User: The target is phage protein Gp37 from Brevundimonas, possibly one domain of it.
Target sequence: MSEIVPPVFAQVELAIQERLRAASKQNVLGYALRAMDSLPVDIDDRLGEYVNDFPAAWTVFGGWTVKTERSSGGAEVEARYSVICAARSLRNEGAARFGAGGEVGTYQMVADVVALLLGNDLGLEISPLTLGACQSLYSGAVQGKLKASLFGVSFTTRMTIEAAPADVLQPHPLTDFTTFNAGWLAPAAGDDTPRLETRQTLEAADD
Starting nanobody, numbered sequentially along the chain: QVQLQESGGGLVQPGGSLRLSCAASGTTVSDDSMGWYRQAPGKERELVASIYTDGDTLYAESVEGRFTISRDNVKNTLYLQMNSLKPEDTAMYYCRDTFDQSWGQGTQVTVSS

Folding the sequences together gives this model.
Amino acid sequence: MSEIVPPVFAQVELAIQERLRAASKQNVLGYALRAMDSLPVDIDDRLGEYVNDFPAAWTVFGGWTVKTERSSGGAEVEARYSVICAARSLRNEGAARFGAGGEVGTYQMVADVVALLLGNDLGLEISPLTLGACQSLYSGAVQGKLKASLFGVSFTTRMTIEAAPADVLQPHPLTDFTTFNAGWLAPAAGDDTPRLETRQTLEAADD
Amino acid sequence: QVQLQESGGGLVQPGGSLRLSCAASGTTVSDDSMGWYRQAPGKERELVASIYTDGDTLYAESVEGRFTISRDNVKNTLYLQMNSLKPEDTAMYYCRDTFDQSWGQGTQVTVSS
């Protein structure tokens, strides 16, 4: 069995994580991220527990839309990725935004994420990342109660989704289905849209 | 296999203009997103301009308003029109299929001050 290579849209999410993780680890930011991973599937149910892992940065793959179908096969798509910046302060939600004492705020985290990602192709076969929306997550009441701030900042990029040549129609090995997702066999498993306090933030995956 | 050949570089005074060409073979320039990149001595390569398959364009902030990327599908050629050139634009310029990892020889642009 040959080595399994993730699809390009998965490689982009992983590369974003690696870049942010490296910046934190090498102390490039002036603060360390306590968590850096894909957005937890149970974030809405357990947000109060996740504040113990702040400052955190989480990635969300927002899907793609087709831009053109290529004459050579496959399509060029525009894919969306978000980074959720999360911070807290013992004082209040406002201090979680601006920073207080030695604690970073989400405004600085957003600026740093943009500086690290904007215009970068991550060493991958994609267009350089371009900036999309930046939006506060969760209601003011939720954030005030938790003394926390969460912002999502979005990026877009272009990539190719390949088709097999017309004369080679072979089924994918079963390991490909277990490695990626069962998009043919099951609906998208991440049905997180109903659980967020601020639906507009994660509804950006839907346009 | 995609083959790209850059041309049109040269020596020019500040404020001058040049038009770079990139002749393609083994692909159709409209089938893939294409771009121009540049590399100055001692610096990393950077994107100058991209043109996507749907015709949308992207420019580096340092060149926006001065440079124009375009393509001619009949001649299968990508262009970069460079106006109001500055000494900071001095670099080796490369064209690239966005989805190809290889680079050609490039064409030198020198803007003397």
């Amino acid at each position: 069995m040959s080595e399994i290579v993730p699809p390009v849209f998965a490689q982009v999410e992983l590369a974003i994580q690696e870049r942010l993780r490296a910046a934190s680890k090498q102390n490039v930011l002036g603060y360390a991220l306590r968590a850096m991973d894909s957005l937890p599937v149970d974030i809405d149910d357990r947000l109060g527990e996740y504040v113990n892992d702040f400052p955190a940065a989480w990635t969300v793959f927002g899907g793609w839309t087709v831009k053109t179908e290529r004459s050579s096969g496959g399509a060029e798509v525009e894919a969306r990725y978000s980074v959720i910046c999360a911070a807290r302060s013992l004082r209040n939600e406002g201090a979680a935004r601006f920073g207080a004492g030695g604690e970073v705020g989400t405004y600085q985290m957003v600026a740093d994420v943009v500086a690290l990602l904007l215009g970068n192709d991550l060493g991958l076969e994609i267009s350089p990342l371009t900036l999309g929306a930046c939006q506060s997550l969760y209601s003011g009441a939720v954030q005030g109660k938790l003394k926390a701030s969460l912002f999502g900042v979005s990026f877009t990029t272009r990539m190719t989704i390949e088709a097999a040549p017309a004369d080679v129609l072979q089924p994918h090995p079963l390991t490909d289905f277990t490695t990626f997702n069962a998009g043919w066999l099951a609906p998208a498993a991440g049905d997180d849209t109903p659980r967020l306090e601020t639906r507009q933030t994660l509804e950006a995956a839907d346009d | 296999q995609v083959q790209l050949q850059e041309s049109g570089g040269g020596l020019v005074q500040p404020g001058g203009s040049l038009r770079l060409s990139c002749a393609a073979s083994g692909t159709t320039v409209s089938d893939d997103s294409m771009g121009w990149y540049r590399q100055a001595p001692g610096k990393e390569r950077e994107l100058v301009a991209s043109i996507y398959t749907d015709g949308d364009t992207l420019y580096a902030e340092s060149v926006e308003g001065r440079f124009t990327i375009s393509r001619d599908n009949v001649k299968n050629t990508l262009y970069l029109q460079m106006n109001s050139l500055k000494p900071e634009d001095t670099a080796m310029y490369y064209c690239r299929d966005t989805f190809d990892q290889s680079w050609g020889q490039g064409t030198q642009v020198t803007v003397s001050s």
Both the structures and the verdicts on binding here are computed, the verdicts from scores of the predicted interfaces; nothing is measured.
The first mutation is Y to Q at position 52, in CDR2. In the starting design, our first reference, Y52 packs against the target's S127 and R158. How does the change affect the bound state?

Reply: The bound state is predicted to be destabilised. Q52 has no confidently placed contacts to read. Glutamine is polar and has no aromatic ring, which probably costs the packing that tyrosine provides. The reference keeps Y52.

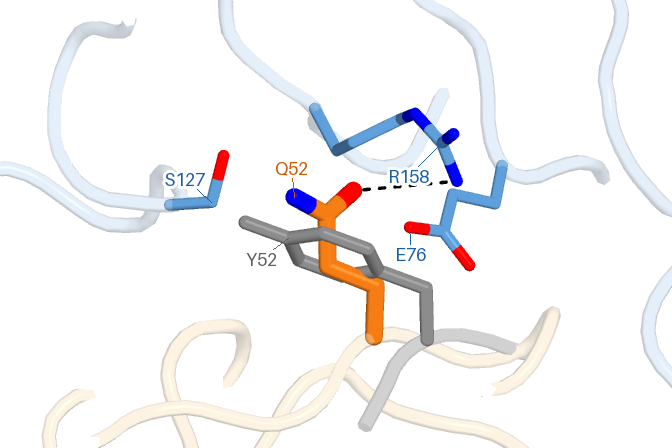
Y52Q beside the target's E76, S127 and R158, with the old side chain in gray, the new one in orange and the target's residues in blue. Here and below, any dashes link polar atoms that lie close in one sampled model; a bond that most other predictions lack is treated as absent in the text.

User: Same position, but Y to F at position 52. The ring stays and the hydroxyl goes, with S127 and R158 of the target still the neighbours. What is the binding consequence?

Reply: None, as far as the prediction can tell. F52 still packs on S127 and R158, so the hydroxyl seems to matter little here. The mutant only matches the reference, so Y52 stays.

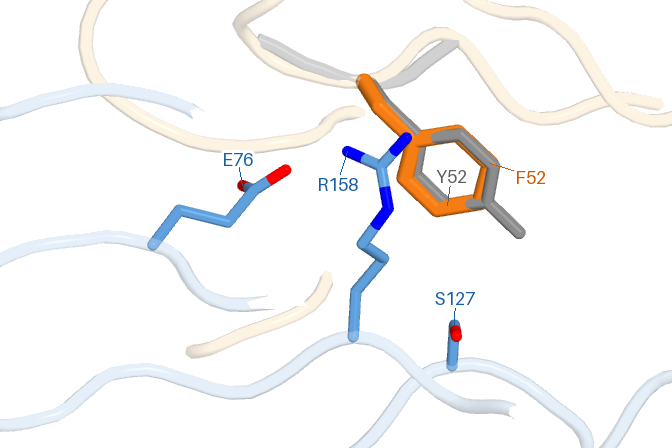
Y52F beside the target's E76, S127 and R158.

User: Now CDR1: D to N at position 31. In the reference, D31 packs on the target's R70 and hydrogen-bonds with S71 and S72, reaching their backbone as well. Does the mutation push affinity up or down?

Reply: Down, by prediction. The mutant's interface isn't modelled with confidence, so its contacts can't be compared. Asparagine is nearly the same size and still polar, but it has no negative charge, and that charge probably suits a site beside R70. D31 stays.

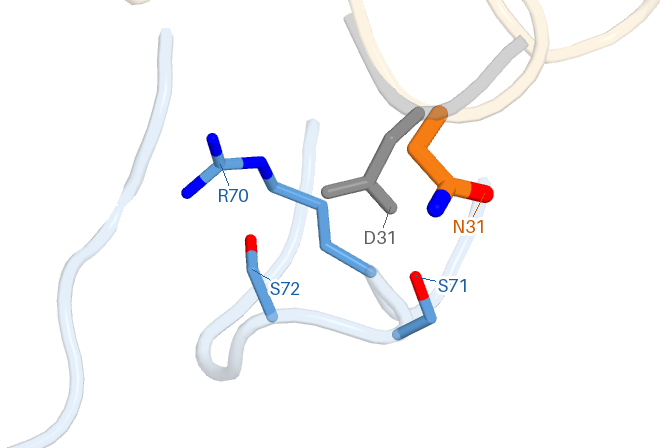
D31N, laid onto the earlier design's pose, beside the target's R70, S71 and S72.

User: Next is F to Y at position 99, in CDR3. F99 packs on the target's E76, R158 and M159. Helps, hurts or neutral?

Reply: Helps, according to the prediction. Y99 keeps those three neighbours, adds packing on T160 and hydrogen-bonds to E76. The backbone of the binder's T53 also gains a hydrogen bond to E76. The added hydroxyl, a polar group near an acid, is a likely reason. This mutant becomes the reference.

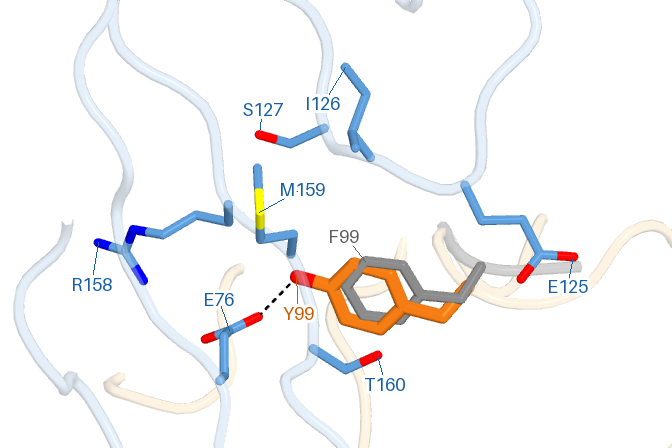
F99Y beside the target's E76, E125, I126, S127, R158, M159 and T160, with the old binder laid onto the new pose.

User: From that reference, take Y to L at position 99. Y99 now hydrogen-bonds to the target's E76 and packs on E76, R158, M159 and T160. Does the mutant gain or lose affinity?

Reply: It is predicted to lose affinity. The model gives no reliable placement for L99. Leucine is greasy and can't replace tyrosine's hydrogen bond to E76, which may be the cost. Y99 remains.

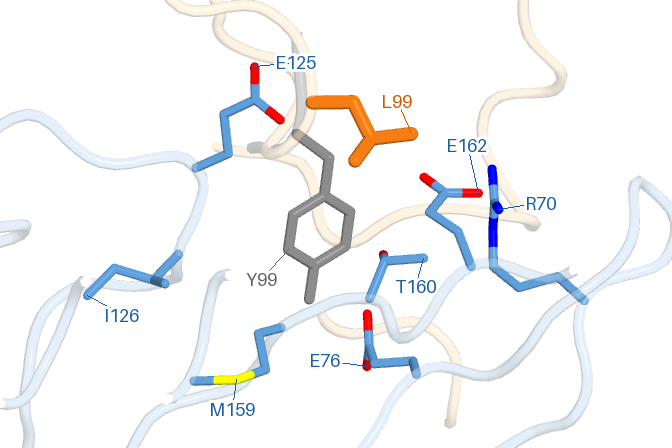
Y99L beside the target's R70, E76, E125, I126, M159, T160 and E162.

User: What about a charge there: Y to R at position 99? It would give up the tyrosine's contacts with E76, R158 and M159, and the target has both acids and arginines nearby. How does the bound state respond?

Reply: The bound state is predicted to be stabilised. R99 forms a salt bridge with the target's E162 and packs on T160, though it also sits near R70, a like charge. Elsewhere, the binder's R96 gains a salt bridge with D121. The pairing of opposite charges at E162 probably outweighs the crowding at R70. R99 is carried forward in the new reference.

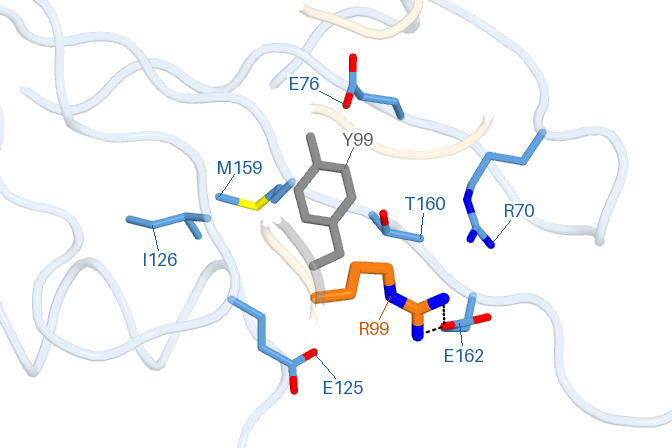
Y99R beside the target's R70, E76, E125, I126, M159, T160 and E162.

User: Back to CDR2, with D to R at position 56. D56 makes a salt bridge with the target's R158. A verdict on the consequence?

Reply: Decline, and a large one by prediction. No trustworthy contacts emerge for R56. The mutation swaps an attractive charge for one that should repel R158, a plausible cause. D56 stays.

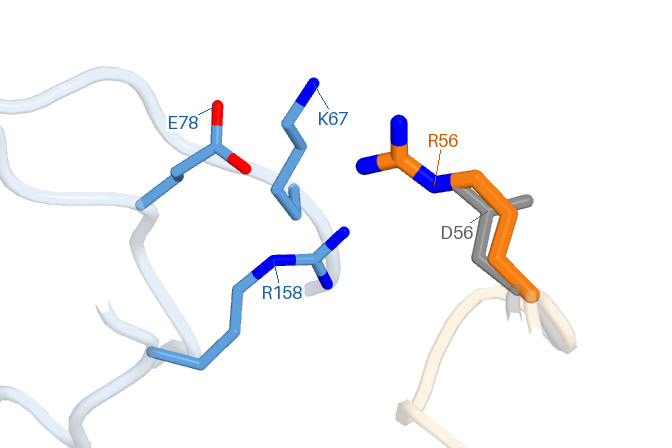
D56R, laid onto the earlier design's pose, beside the target's K67, E78 and R158.

User: In CDR1, S to W at position 33. S33 hydrogen-bonds to the target's E76 through both its side chain and its backbone. Is affinity pushed up or down?

Reply: Down, and far down, in the prediction. The mutant's binding mode is left uncertain. Tryptophan is much bulkier than serine and probably doesn't fit where the small side chain did. The reference keeps S33.

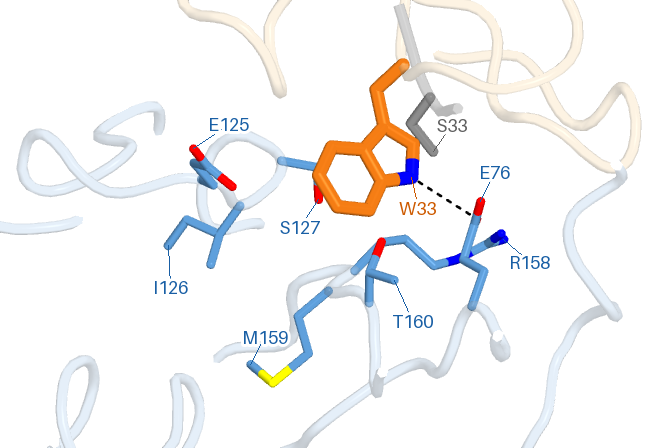
S33W beside the target's E76, E125, I126, S127, R158, M159 and T160.

User: Then T to A at position 98, in CDR3, next to R99. T98 packs on the target's I126 and S127. Helps, hurts or neutral?

Reply: Hurts, by prediction. A98 makes only slight contact with the stretch from L124 to S127. Other contacts shift too: the binder's D31 gains a salt bridge with R70 but no longer packs on S71, and S33 loses its backbone hydrogen bond to E76. Alanine's smaller side chain probably leaves this loop of the target poorly covered. T98 stays.

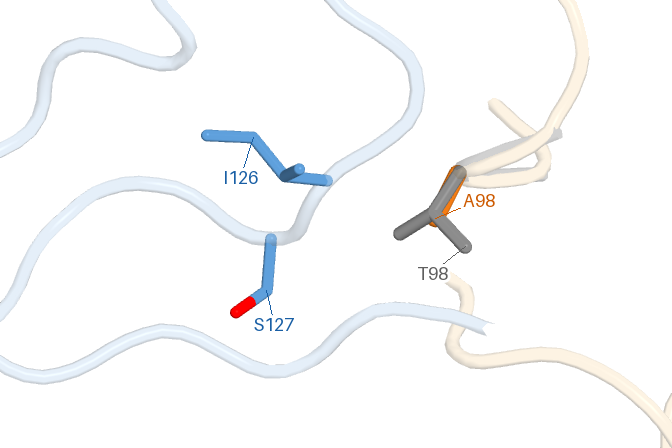
T98A beside the target's I126 and S127.

User: Position 56 again, this time D to Y. The aspartate's salt bridge with the target's R158 is at stake, but no like charge is brought in. Gain or loss of affinity?

Reply: A large loss of affinity is predicted. Y56 can't be placed with confidence. Tyrosine is aromatic but uncharged, so it can't restore the salt bridge; together with the arginine result, this suggests that the acid itself matters. D56 stays.

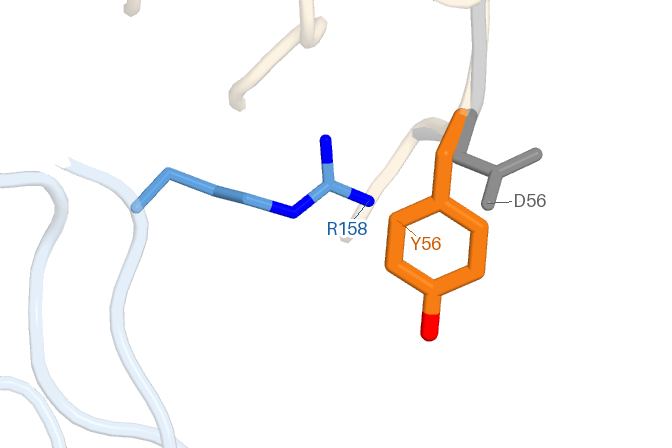
D56Y, laid onto the earlier design's pose, beside the target's R158.

User: Now reverse the charge in CDR3: R to E at position 99. R99 pairs with the target's E162, packs on T160 and lies near R70. What happens to the bound state?

Reply: The bound state is predicted to be strongly destabilised. The interface is no longer predicted with confidence. Glutamate would put a negative charge where the partner, E162, is already negative, and any benefit from R70 nearby evidently doesn't make up for it. R99 stays.

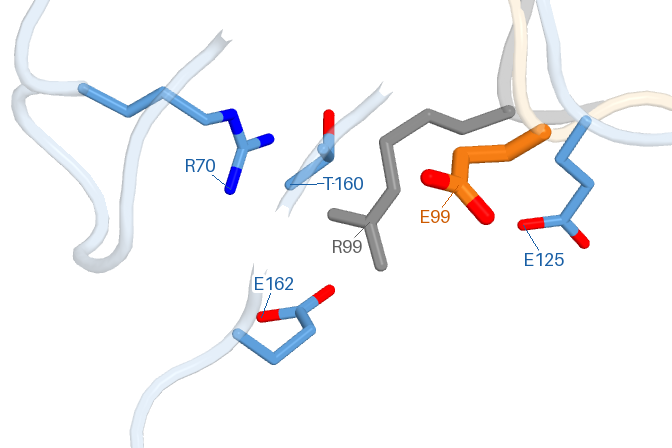
R99E, laid onto the earlier design's pose, beside the target's R70, E125, T160 and E162.

User: In CDR2, T to N at position 53. T53 packs on the target's T68 and E76 and hydrogen-bonds to both, with a further hydrogen bond from its backbone to E76. The consequence?

Reply: Decline, again large and again a prediction. N53 has no dependable contacts in the model. Asparagine is polar and can hydrogen-bond, so a simple loss of polarity doesn't explain the result, and the contacts leave the cause open. T53 is kept.

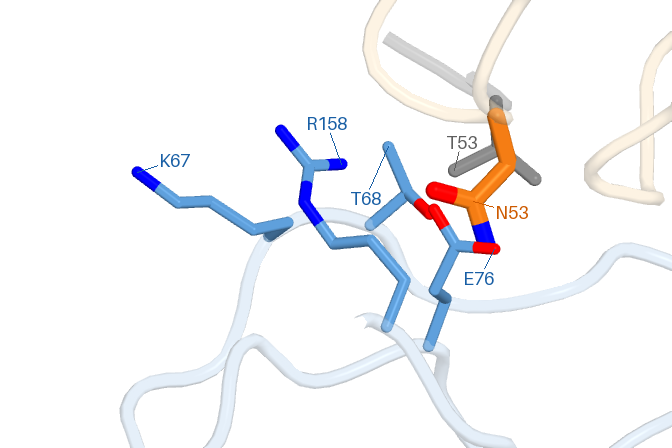
T53N, laid onto the earlier design's pose, beside the target's K67, T68, E76 and R158.

User: Y to H at position 52, then. In the current reference, Y52 packs on the target's R158 alone. Up or down?

Reply: Down, by a wide margin in the prediction. H52 gets no clear pose. Histidine has a ring, but a smaller and more polar one than tyrosine or phenylalanine, and it can carry a positive charge, which would be unwelcome beside R158. Y52 stays.

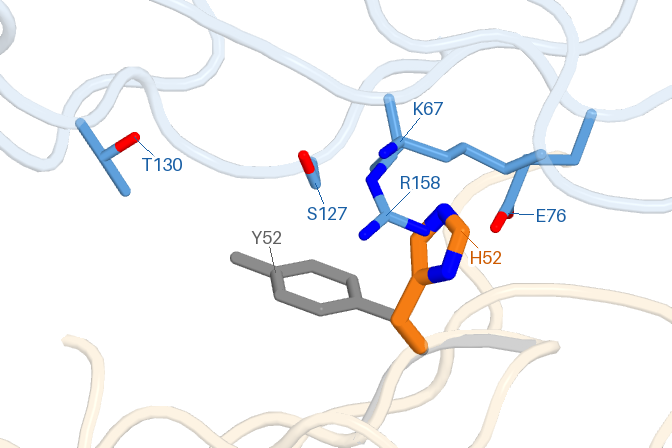
Y52H, laid onto the earlier design's pose, beside the target's K67, E76, S127, T130 and R158.

User: And R to V at position 99? This removes the charge that pairs with the target's E162, and also the one that sits close to R70. Helps, hurts or neutral?

Reply: Hurts, and badly, by prediction. V99 has no well-defined contacts. Valine is short and uncharged, so it can't form the salt bridge with E162; relief from R70 doesn't appear to compensate. The reference keeps R99.

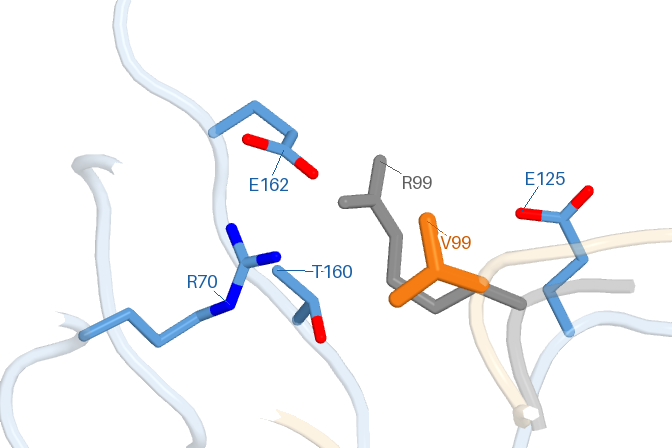
R99V beside the target's R70, E125, T160 and E162.

User: One more at position 53: T to M. The threonine's hydrogen bonds and packing on the target's T68 and E76 are what it puts at risk. Does the mutant gain or lose affinity?

Reply: It is predicted to lose a great deal of affinity. The model doesn't settle on an interface for M53. Methionine is longer and lacks the hydroxyl, so it probably can't replace threonine's hydrogen bonds beside E76. T53 stays.

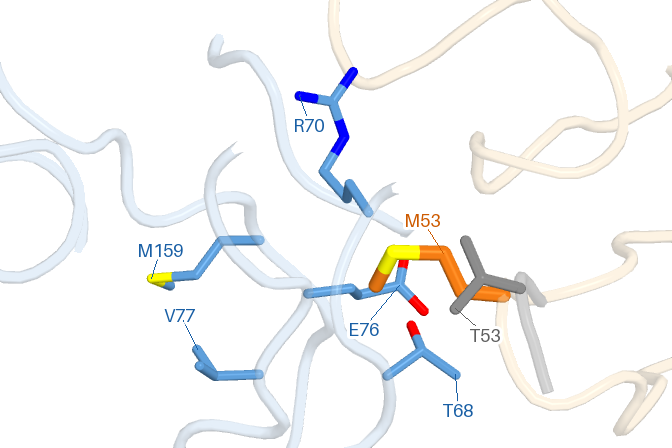
T53M, laid onto the earlier design's pose, beside the target's T68, R70, E76, V77 and M159.

User: Position 98 once more, now T to Y. T98 packs on the target's I126 and S127. How does the larger side chain affect the bound state?

Reply: The bound state is predicted to be strongly stabilised. Y98 packs on I126, S127 and P128, and its backbone hydrogen-bonds with that of I126. The binder's D31 now packs on R70 and R96 on D121, while S33 loses its backbone hydrogen bond to E76. The large aromatic side chain probably covers this loop better than threonine does. The mutant replaces the reference.

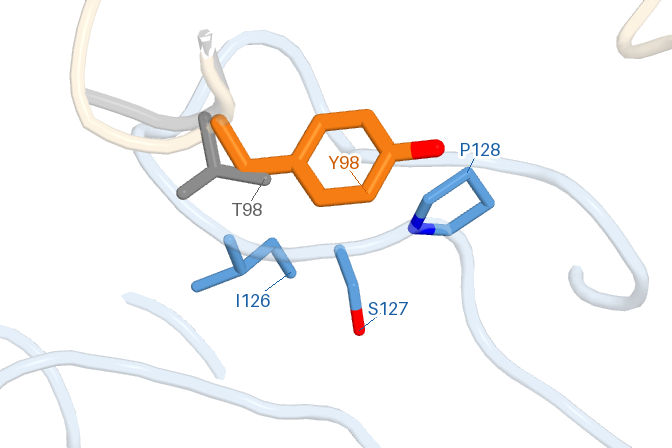
T98Y beside the target's I126, S127 and P128.

User: Which design is the best overall, and what does it say this target wants from a binder?

Reply: This last mutant is the best, predicted to bind far better than the start. It carries two net changes, T98Y and F99R.
Best design: QVQLQESGGGLVQPGGSLRLSCAASGTTVSDDSMGWYRQAPGKERELVASIYTDGDTLYAESVEGRFTISRDNVKNTLYLQMNSLKPEDTAMYYCRDYRDQSWGQGTQVTVSS

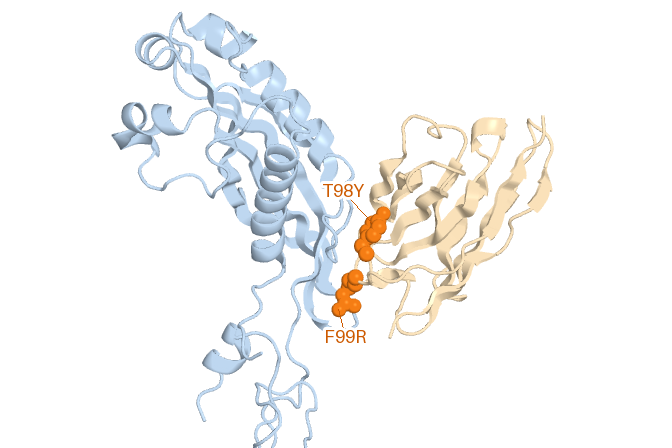
The whole complex, with the target in pale blue, the binder in pale orange and the side chains that differ from the start as orange spheres.

The predictions favor matching the target's charges. Near R158, keep an acid at position 56: arginine and tyrosine both fare far worse. Near R70, D31 is preferred to asparagine. Facing E162, arginine is the best choice tried at position 99. Tyrosine beats phenylalanine and leucine there, while glutamate and valine fall far below arginine.

Shape matters as well. Position 52 favors a tyrosine or phenylalanine ring over glutamine or histidine. Position 98 favors a large aromatic side chain against I126, S127 and P128, and alanine is too small. Beside E76, keep S33 small, since tryptophan is strongly disfavored, and keep T53, since neither asparagine nor methionine replaces it.

D32 and D54, which form salt bridges with R70 and R158, and R96, which forms one with D121, look worth keeping too, but that rests on modelled contacts alone, as no mutation tests them.